Designing a small binder against a Paracoccaceae protein

How can a small protein grip a surface where greasy side chains lie among charged ones? The target, annotated as an RNA signal recognition particle protein from Paracoccaceae, offers helices and adjoining loops that mix prolines, alanines and methionines with arginines and acidic residues. A binder has to cover nonpolar surface without leaving nearby charges stripped of water and unpaired.

Target sequence: MGYIQGFLIAVPKAKKQAYIDSARASAPIFKEYGALRVVETWSETLPDGKITDFKRAVQATGDEAVVFAWIEWPDQETCAAASDRMQTDPRWSAMPEMPFDAQRMVWGGFAPIFDTADTGWPGAGFASSS

Starting binder, 80 residues: MKLLEKKKIKKKKLFGNVKEAIQYIFEYKGNIIYLTPMIDKKGKKPAVIILIKEGKLYFYLIEEAEEAAKKFKEVLKELD

Modelled complex:
């Protein structure tokens, strides 16, 4: 069921609203590309790990939060086509500057291997459509 | 209408196949409007208009920049 494109981003805490604004601007474009859902989350509690943790994964400083975000696509092919389309879409070059260091962002594609929505588990998400 | 800023977009901030872009930022009736004519690597000259109204962004993609002035006037009419 579907395909997940995931992101971890270190974002200055002082720029939280600018980050929200950029996500609101980008989401309609991803929907146009065929995305089913875009979710952005802002860190509140991130435990320190012995070897690694969410903060170390993106080299977040004390002044930064970690965004854990994802885009739900119908399939991998749609996600790949969206990435290709971004290369020729001039809107990305006209966007307000992103309020984070893109060089520290990590991302990738994930195929679901188990999803309770496929098992008849009603309301497996957050119980409401968004 | 007031021109707030005219800037050349730095090359490292250009995305994909866009080679050059100049961005004009206007204020009109309390709204912010970006007009960004561009040149891409294939020599095409698109333009993008971004209307920021009540915290939301509205995009207008113009395939040929010579039509940008006409589209810009249409966007201003939506605000009248």
């Amino acid at each position: 069921m579907g395909y997940i494109q995931g992101f971890l981003i270190a974002v200055p805490k002082a720029k939280k609203q600018a980050y929200i604004d950029s996500a609101r601007a980008s989401a309609p474009i991803f929907k146009e590309y065929g995305a089913l859902r875009v979710v952005e989350t802002w860190s509140e509690t991130l435990p320190d790990g012995k070897i690694t943790d969410f903060k170390r994964a993106v080299q977040a400083t004390g002044d930064e939060a970690v965004v854990f975000a994802w885009i739900e696509w119908p399939d991998q092919e749609t996600c790949a086509a969206a990435s290709d389309r971004m290369q020729t879409d001039p809107r990305w070059s006209a966007m307000p500057e992103m309020p984070f260091d893109a060089q520290r962002m990590v991302w990738g594609g994930f195929a679901p291997i188990f999803d309770t929505a496929d098992t008849g588990w009603p309301g497996a998400g957050f119980a409401s459509s968004s | 209408m007031k021109l707030l800023e005219k800037k050349k977009i730095k090359k490292k901030k250009l995305f994909g196949n866009v080679k050059e872009a100049i961005q004009y930022i206007f204020e009109y009736k309390g709204n912010i409007i970006y007009l960004t004519p561009m040149i891409d690597k294939k020599g095409k000259k698109p333009a993008v208009i971004i209307l920021i109204k009540e915290g939301k962004l509205y995009f207008y993609l113009i395939e040929e920049a010579e039509e940008a002035a006409k589209k810009f006037k249409e966007v201003l009419k939506e605000l009248d």

Every verdict on binding here comes from a prediction, and all structures are likewise computed rather than measured. In the starting model, binder strands lie across the target's A25, I29 and P90 to P96, while a binder loop reaches toward M86 and W92. Each step is compared with the parent sequence, the best design up to that point.

Step 1. What happens with I22V+P46Y+G55E, all in binder strands? Prediction: the effect is strongly negative. No reliable bound arrangement emerges. Only P46 has a steady contact in the parent sequence, against the target's P90, but any of the replacements could be responsible.

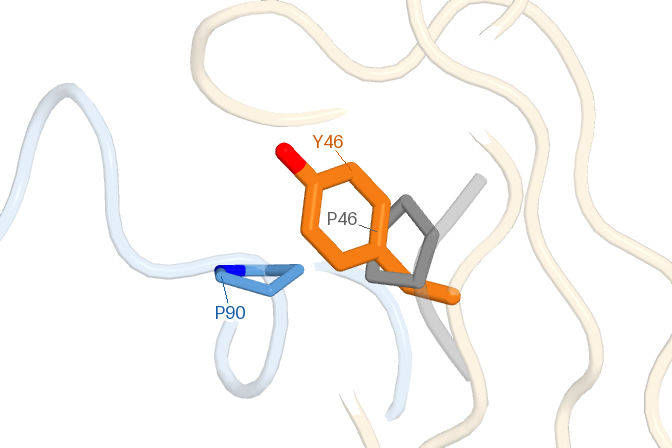
P46Y near the target's P90, with the old side chain gray, the new one orange and target residues blue. Here and below, any dashes link polar atoms that lie close in one sampled model; a bond that most other predictions lack is treated as absent in the text.

Step 2. How does P46Y+L61E fare? Prediction: binding is greatly diminished. Both original strand residues rest against the target's P90, and the variant has no dependable placement. Adding bulk and charge together beside that nonpolar ring may be too disruptive.

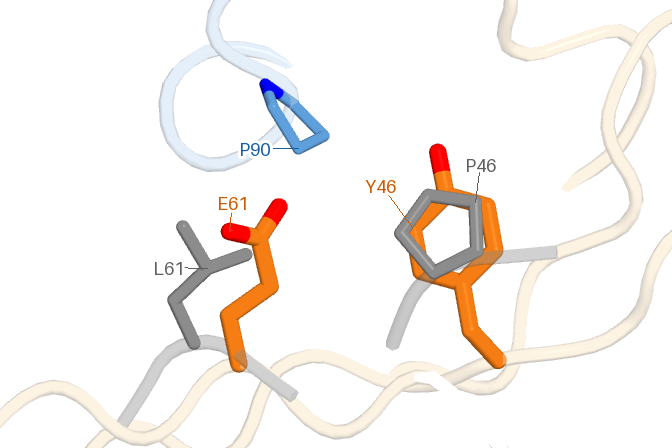
L61E and P46Y beside the target's P90.

Step 3. What does F15V+V18P do in the binder's loop? Prediction: the pair is very harmful. Valine 15 keeps the contact with the target's W92 and the backbone hydrogen bond to S93, but no longer reaches M86. Proline 18 loses the target's P90 and only grazes S93. Reduced nonpolar coverage is a plausible cause.

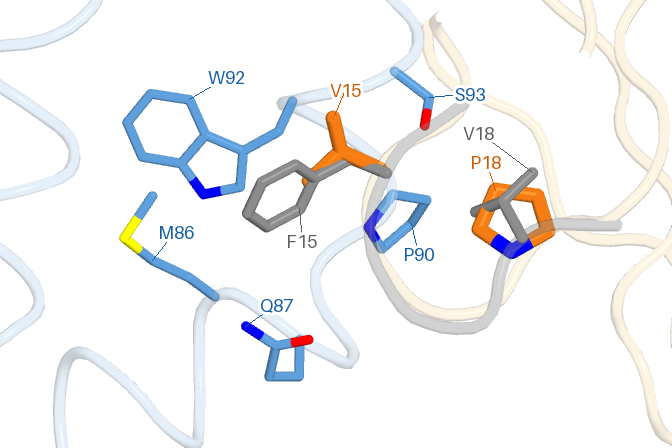
F15V and V18P with the target's M86, P90, W92 and S93.

Step 4. What follows from the strand replacements M38V+F59D? Prediction: a large negative effect. Of the target's P90, S93 and A94, the shorter valine retains only P90. Aspartate 59 forms a salt bridge with the target's R91 but gives up M95. The ion pair apparently cannot make up for the lost packing and the cost of burying a charge.

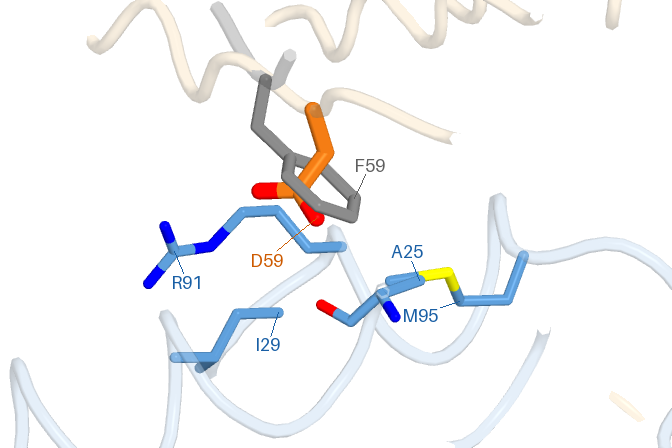
F59D among the target's A25, I29, R91 and M95.

Step 5. How does L14S+N17T+L57W, spanning loop and strand, compare? Prediction: it diminishes binding. Leucine 57 meets only the target's A25, whereas tryptophan also reaches I29, R91, A94 and M95. Yet the binder shifts, losing its backbone hydrogen bonds to the target's Q87 and S93 and its salt bridge to E97. Gains in one place may be paid for elsewhere.

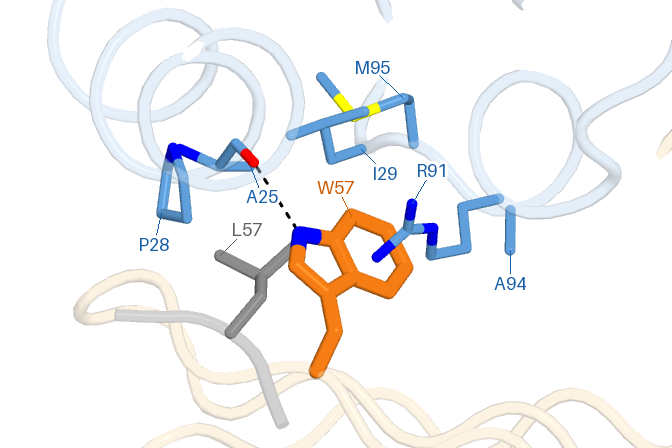
L57W near the target's A25, I29, R91 and M95, with the old binder superimposed on the new pose.

Step 6. What comes of F15L+V48I+F59Y? Prediction: these replacements are highly harmful, leaving the docking uncertain. Each looks conservative, but all alter packed positions: F15 against the target's M86 and W92, V48 against P90, R91 and A94, and F59 against I29, R91 and M95. Their effects cannot be separated.

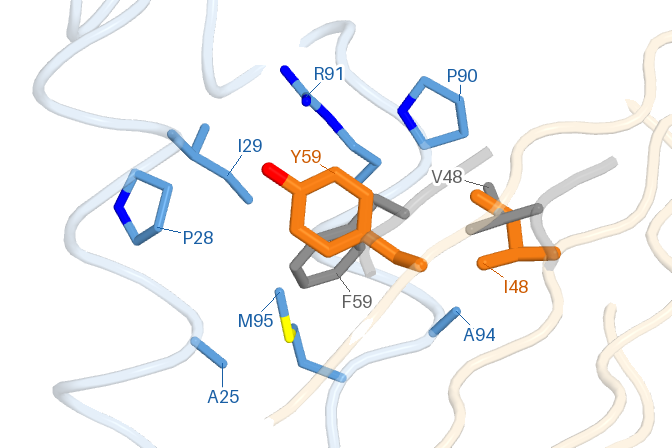
F59Y and V48I near the target's I29, P90, R91, A94 and M95.

Step 7. And G16P+L57E? Prediction: binding drops sharply, and the model cannot settle on a complex. Proline restricts the loop backbone where glycine brushes the target's Q87, while glutamate puts a charge where leucine covers A25. Either could upset the fit.

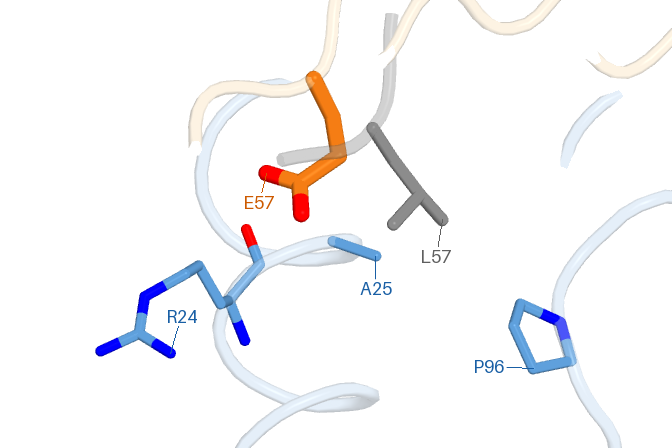
L57E with the target's R24, A25 and P96.

Step 8. What is the effect of N17L+M38I? Prediction: strongly negative, with no trustworthy binding geometry. N17 bonds to the target's Q87 through its backbone, so leucine might act by changing the loop's shape. Branched isoleucine may also fit poorly where flexible methionine spans the target's P90, S93 and A94.

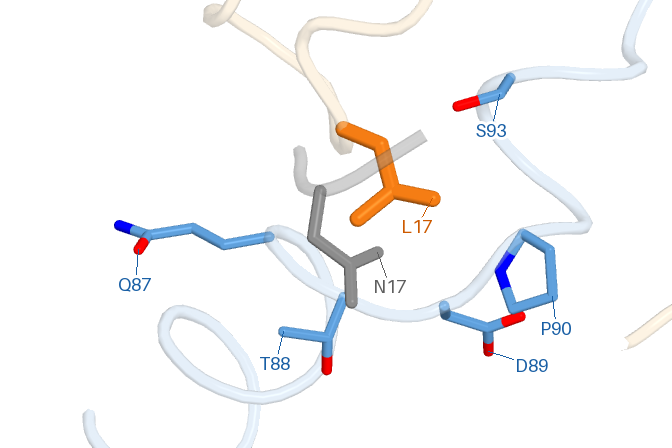
N17L near the target's Q87, T88 and D89.

Step 9. Where does I9L+F59V lead? Prediction: it is harmless but brings no gain, so the parent sequence stays. Loop position 9 skims the target's S93 either way. Valine 59 loses the target's I29 but holds R91 and M95, which the binder's L61 and I50 respectively now touch too. Neighbors seem able to compensate for a smaller hydrophobe.

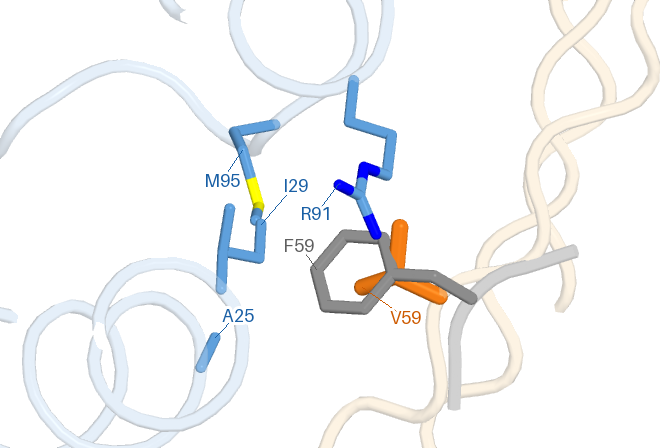
F59V among the target's A25, I29, R91 and M95.

Step 10. What about K10D+P37V, in a loop and a strand? Prediction: the pair boosts binding and is carried forward. Neither position steadily touches the target, before or after, so contacts do not explain the gain. Valine may regularize the strand by restoring the backbone NH that proline lacks.

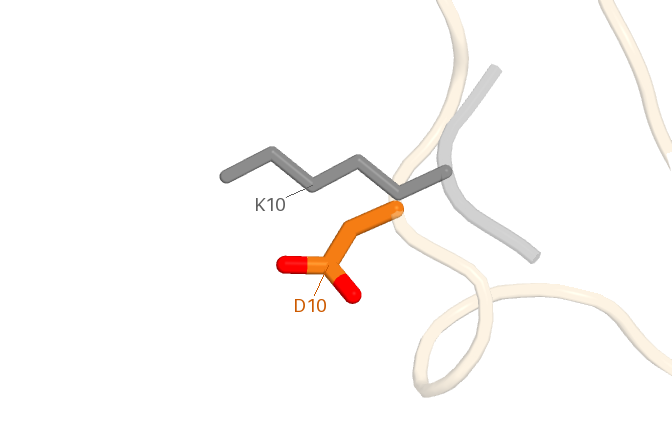
K10D, with no target residue close enough to be drawn.

Step 11. How does the loop take F15M+G16H? Prediction: the effect is severely negative, and no convincing complex forms. In the parent sequence, F15 nestles against the target's M86, Q87 and W92. Methionine lacks its flat ring, and histidine may disfavor a backbone shape that glycine allows.

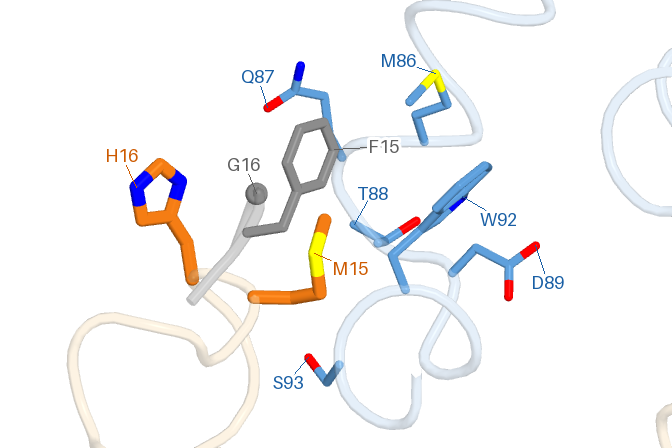
F15M and G16H near the target's M86, Q87, W92 and S93.

Step 12. What does L57V+F59W change? Prediction: binding stays about level, and the pair is not adopted. Valine 57 touches the target's R24 as well as A25. Tryptophan keeps phenylalanine's partners and adds a hydrogen bond to the target's A25 backbone. Position 59 evidently has room for a larger ring, at least beside a smaller neighbor.

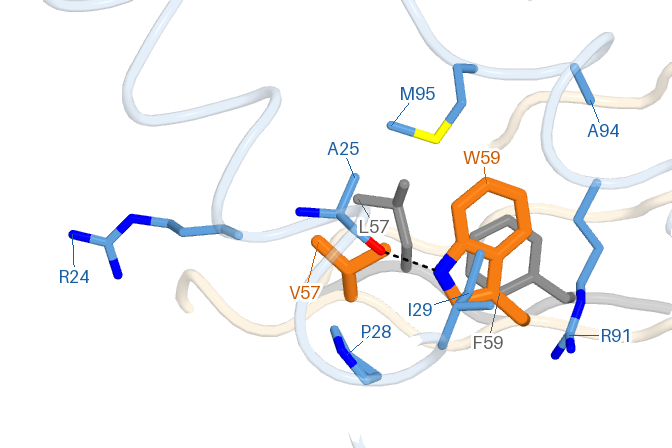
F59W and L57V with the target's R24, A25, I29, R91 and M95.

Step 13. What results from P46Y+A47L+G55E? Prediction: a large boost to binding, making this the parent sequence. Glutamate 55 lies against the target's R24 and forms a salt bridge, while Y46 and L47 make no steady target contact. The backbone bond to the target's Q87 moves from binder N17 to G16, and I50 gains A25. The ion pair is an attractive explanation, but step 1 also contains P46Y+G55E, so the outcome seems to depend on the surrounding sequence.

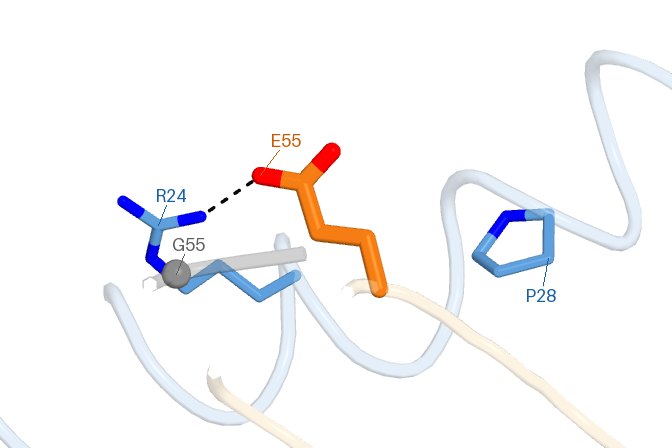
G55E near the target's R24 and P28, with the old binder superimposed on the new pose.

Step 14. How do the strands respond to Y34H+L57E+F59G? Prediction: the combination is very harmful, and the binder finds no clear seat. Y34 covers the target's P96, L57 now lies on P28, I29 and R91, and F59 on P90 and R91. These replacements probably remove too much hydrophobic surface.

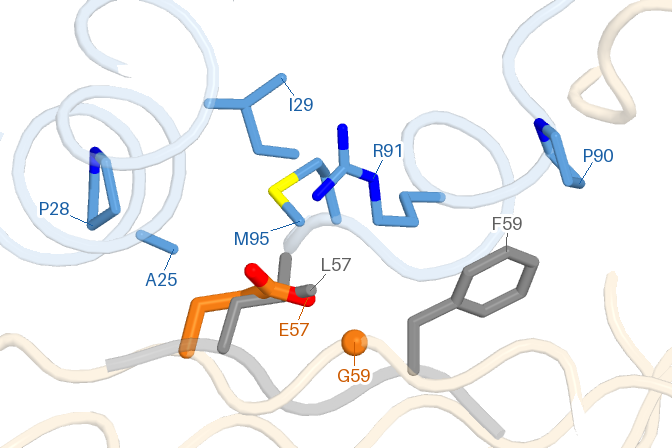
L57E and F59G near the target's P28, I29, P90 and R91.

Step 15. What happens under F15R+T36F? Prediction: binding is heavily diminished, with no credible docked structure. Arginine brings charge to the target's M86 and W92, and phenylalanine may crowd A94, where the small threonine sits. Either mismatch could suffice.

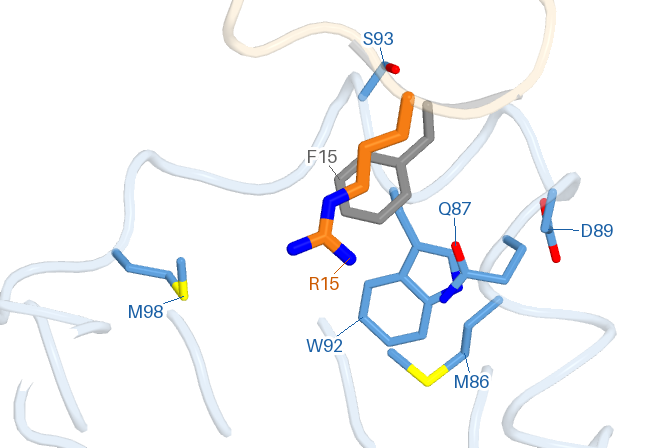
F15R near the target's M86, D89, W92 and S93.

Step 16. How does I50L+F59N turn out? Prediction: a strongly negative effect. Leucine 50 keeps the target's M95 but loses A25. Asparagine 59 makes only glancing contacts in place of phenylalanine's packing against P90 and R91. A short polar group seems ill suited to this patch, though I50L may contribute.

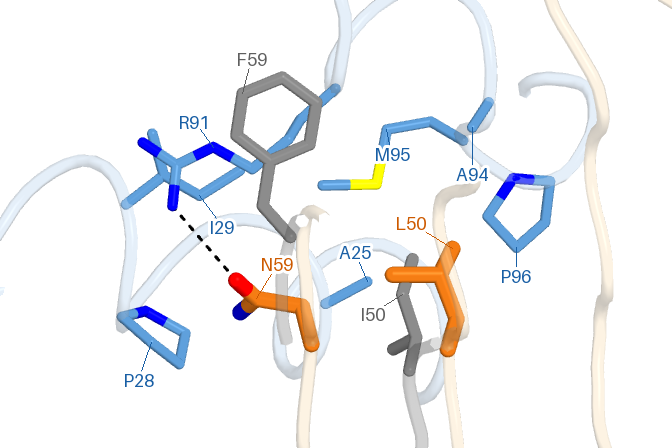
I50L and F59N with the target's A25, I29, R91 and M95.

Step 17. What does L61E+E64S bring? Prediction: it is helpful, and both replacements are kept. Neither position has a steady target contact before or after, but the binder's K7 gains a salt bridge to the target's E97, suggesting an indirect effect. Unlike in step 2, L61 is already clear of the target's P90, which may make a charge acceptable.

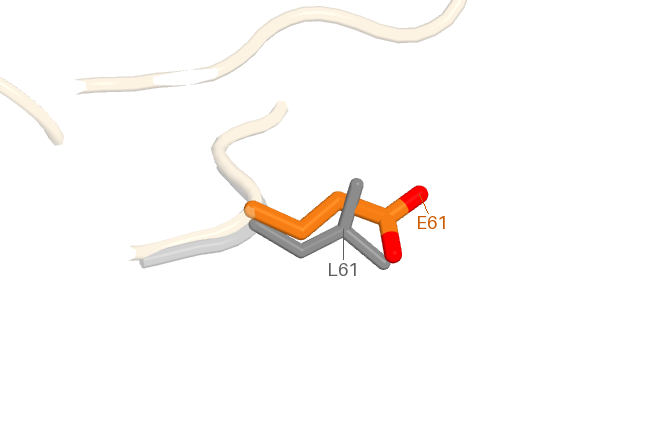
L61E, with no target residue near enough to show.

Step 18. What is the result of L14I+F59A? Prediction: the effect is negative, so the parent sequence stands. Loop position 14 just brushes the target's S93 with either side chain. Alanine 59 retains the target's R91 but loses P90, suggesting that a methyl group is too small here.

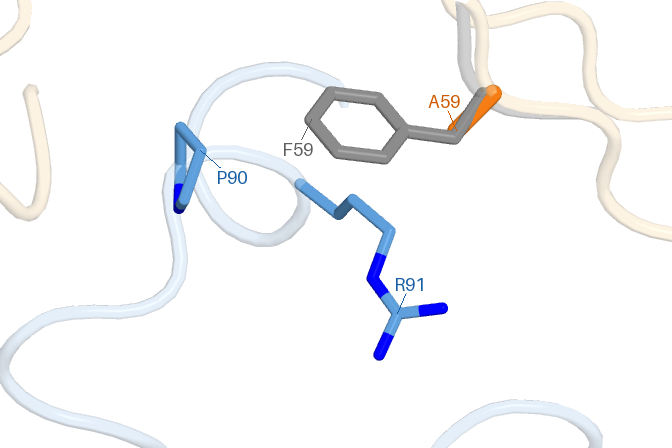
F59A beside the target's P90 and R91.

The best design is that of step 17, carrying K10D+P37V+P46Y+A47L+G55E+L61E+E64S. It has a confidently modelled interface and is predicted to bind far better than the start.

Final sequence: MKLLEKKKIDKKKLFGNVKEAIQYIFEYKGNIIYLTVMIDKKGKKYLVIILIKEEKLYFYEIESAEEAAKKFKEVLKELD

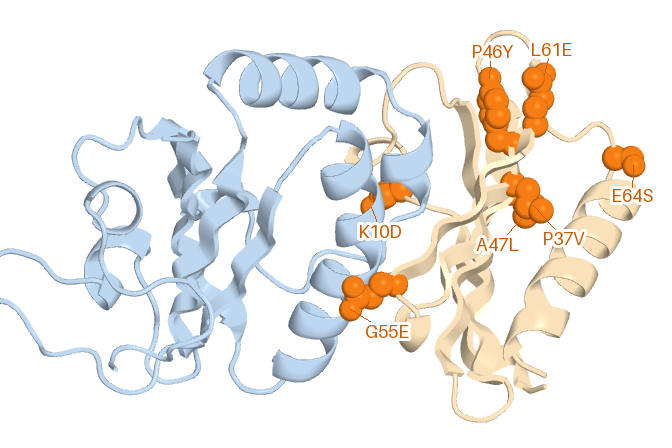
The final complex, with the target pale blue, the binder pale orange and side chains that differ from the start as orange spheres.

What does this target want? The predictions favor a hydrophobic center. Binder F15 covers the target's M86 and W92, V18 and M38 meet P90, and V48, I50, L57 and F59 cover A25, P28, I29 and parts of P90 to M95. T36 fits against the target's A94 and Y34 against P96. Position 59 accepts valine or tryptophan in the combinations tried, while variants with polar or tiny residues there fare worse.

Around that center, the models favor complementary charges, with binder E55 facing the target's R24 and K7 and K13 facing E97, plus hydrogen bonds from F15, G16 and Q23 to the target's S93, Q87 and A94. They argue against replacing F15 or G16 and against acids at 57 or 59. Because replacements always come in groups here, these preferences remain inferences.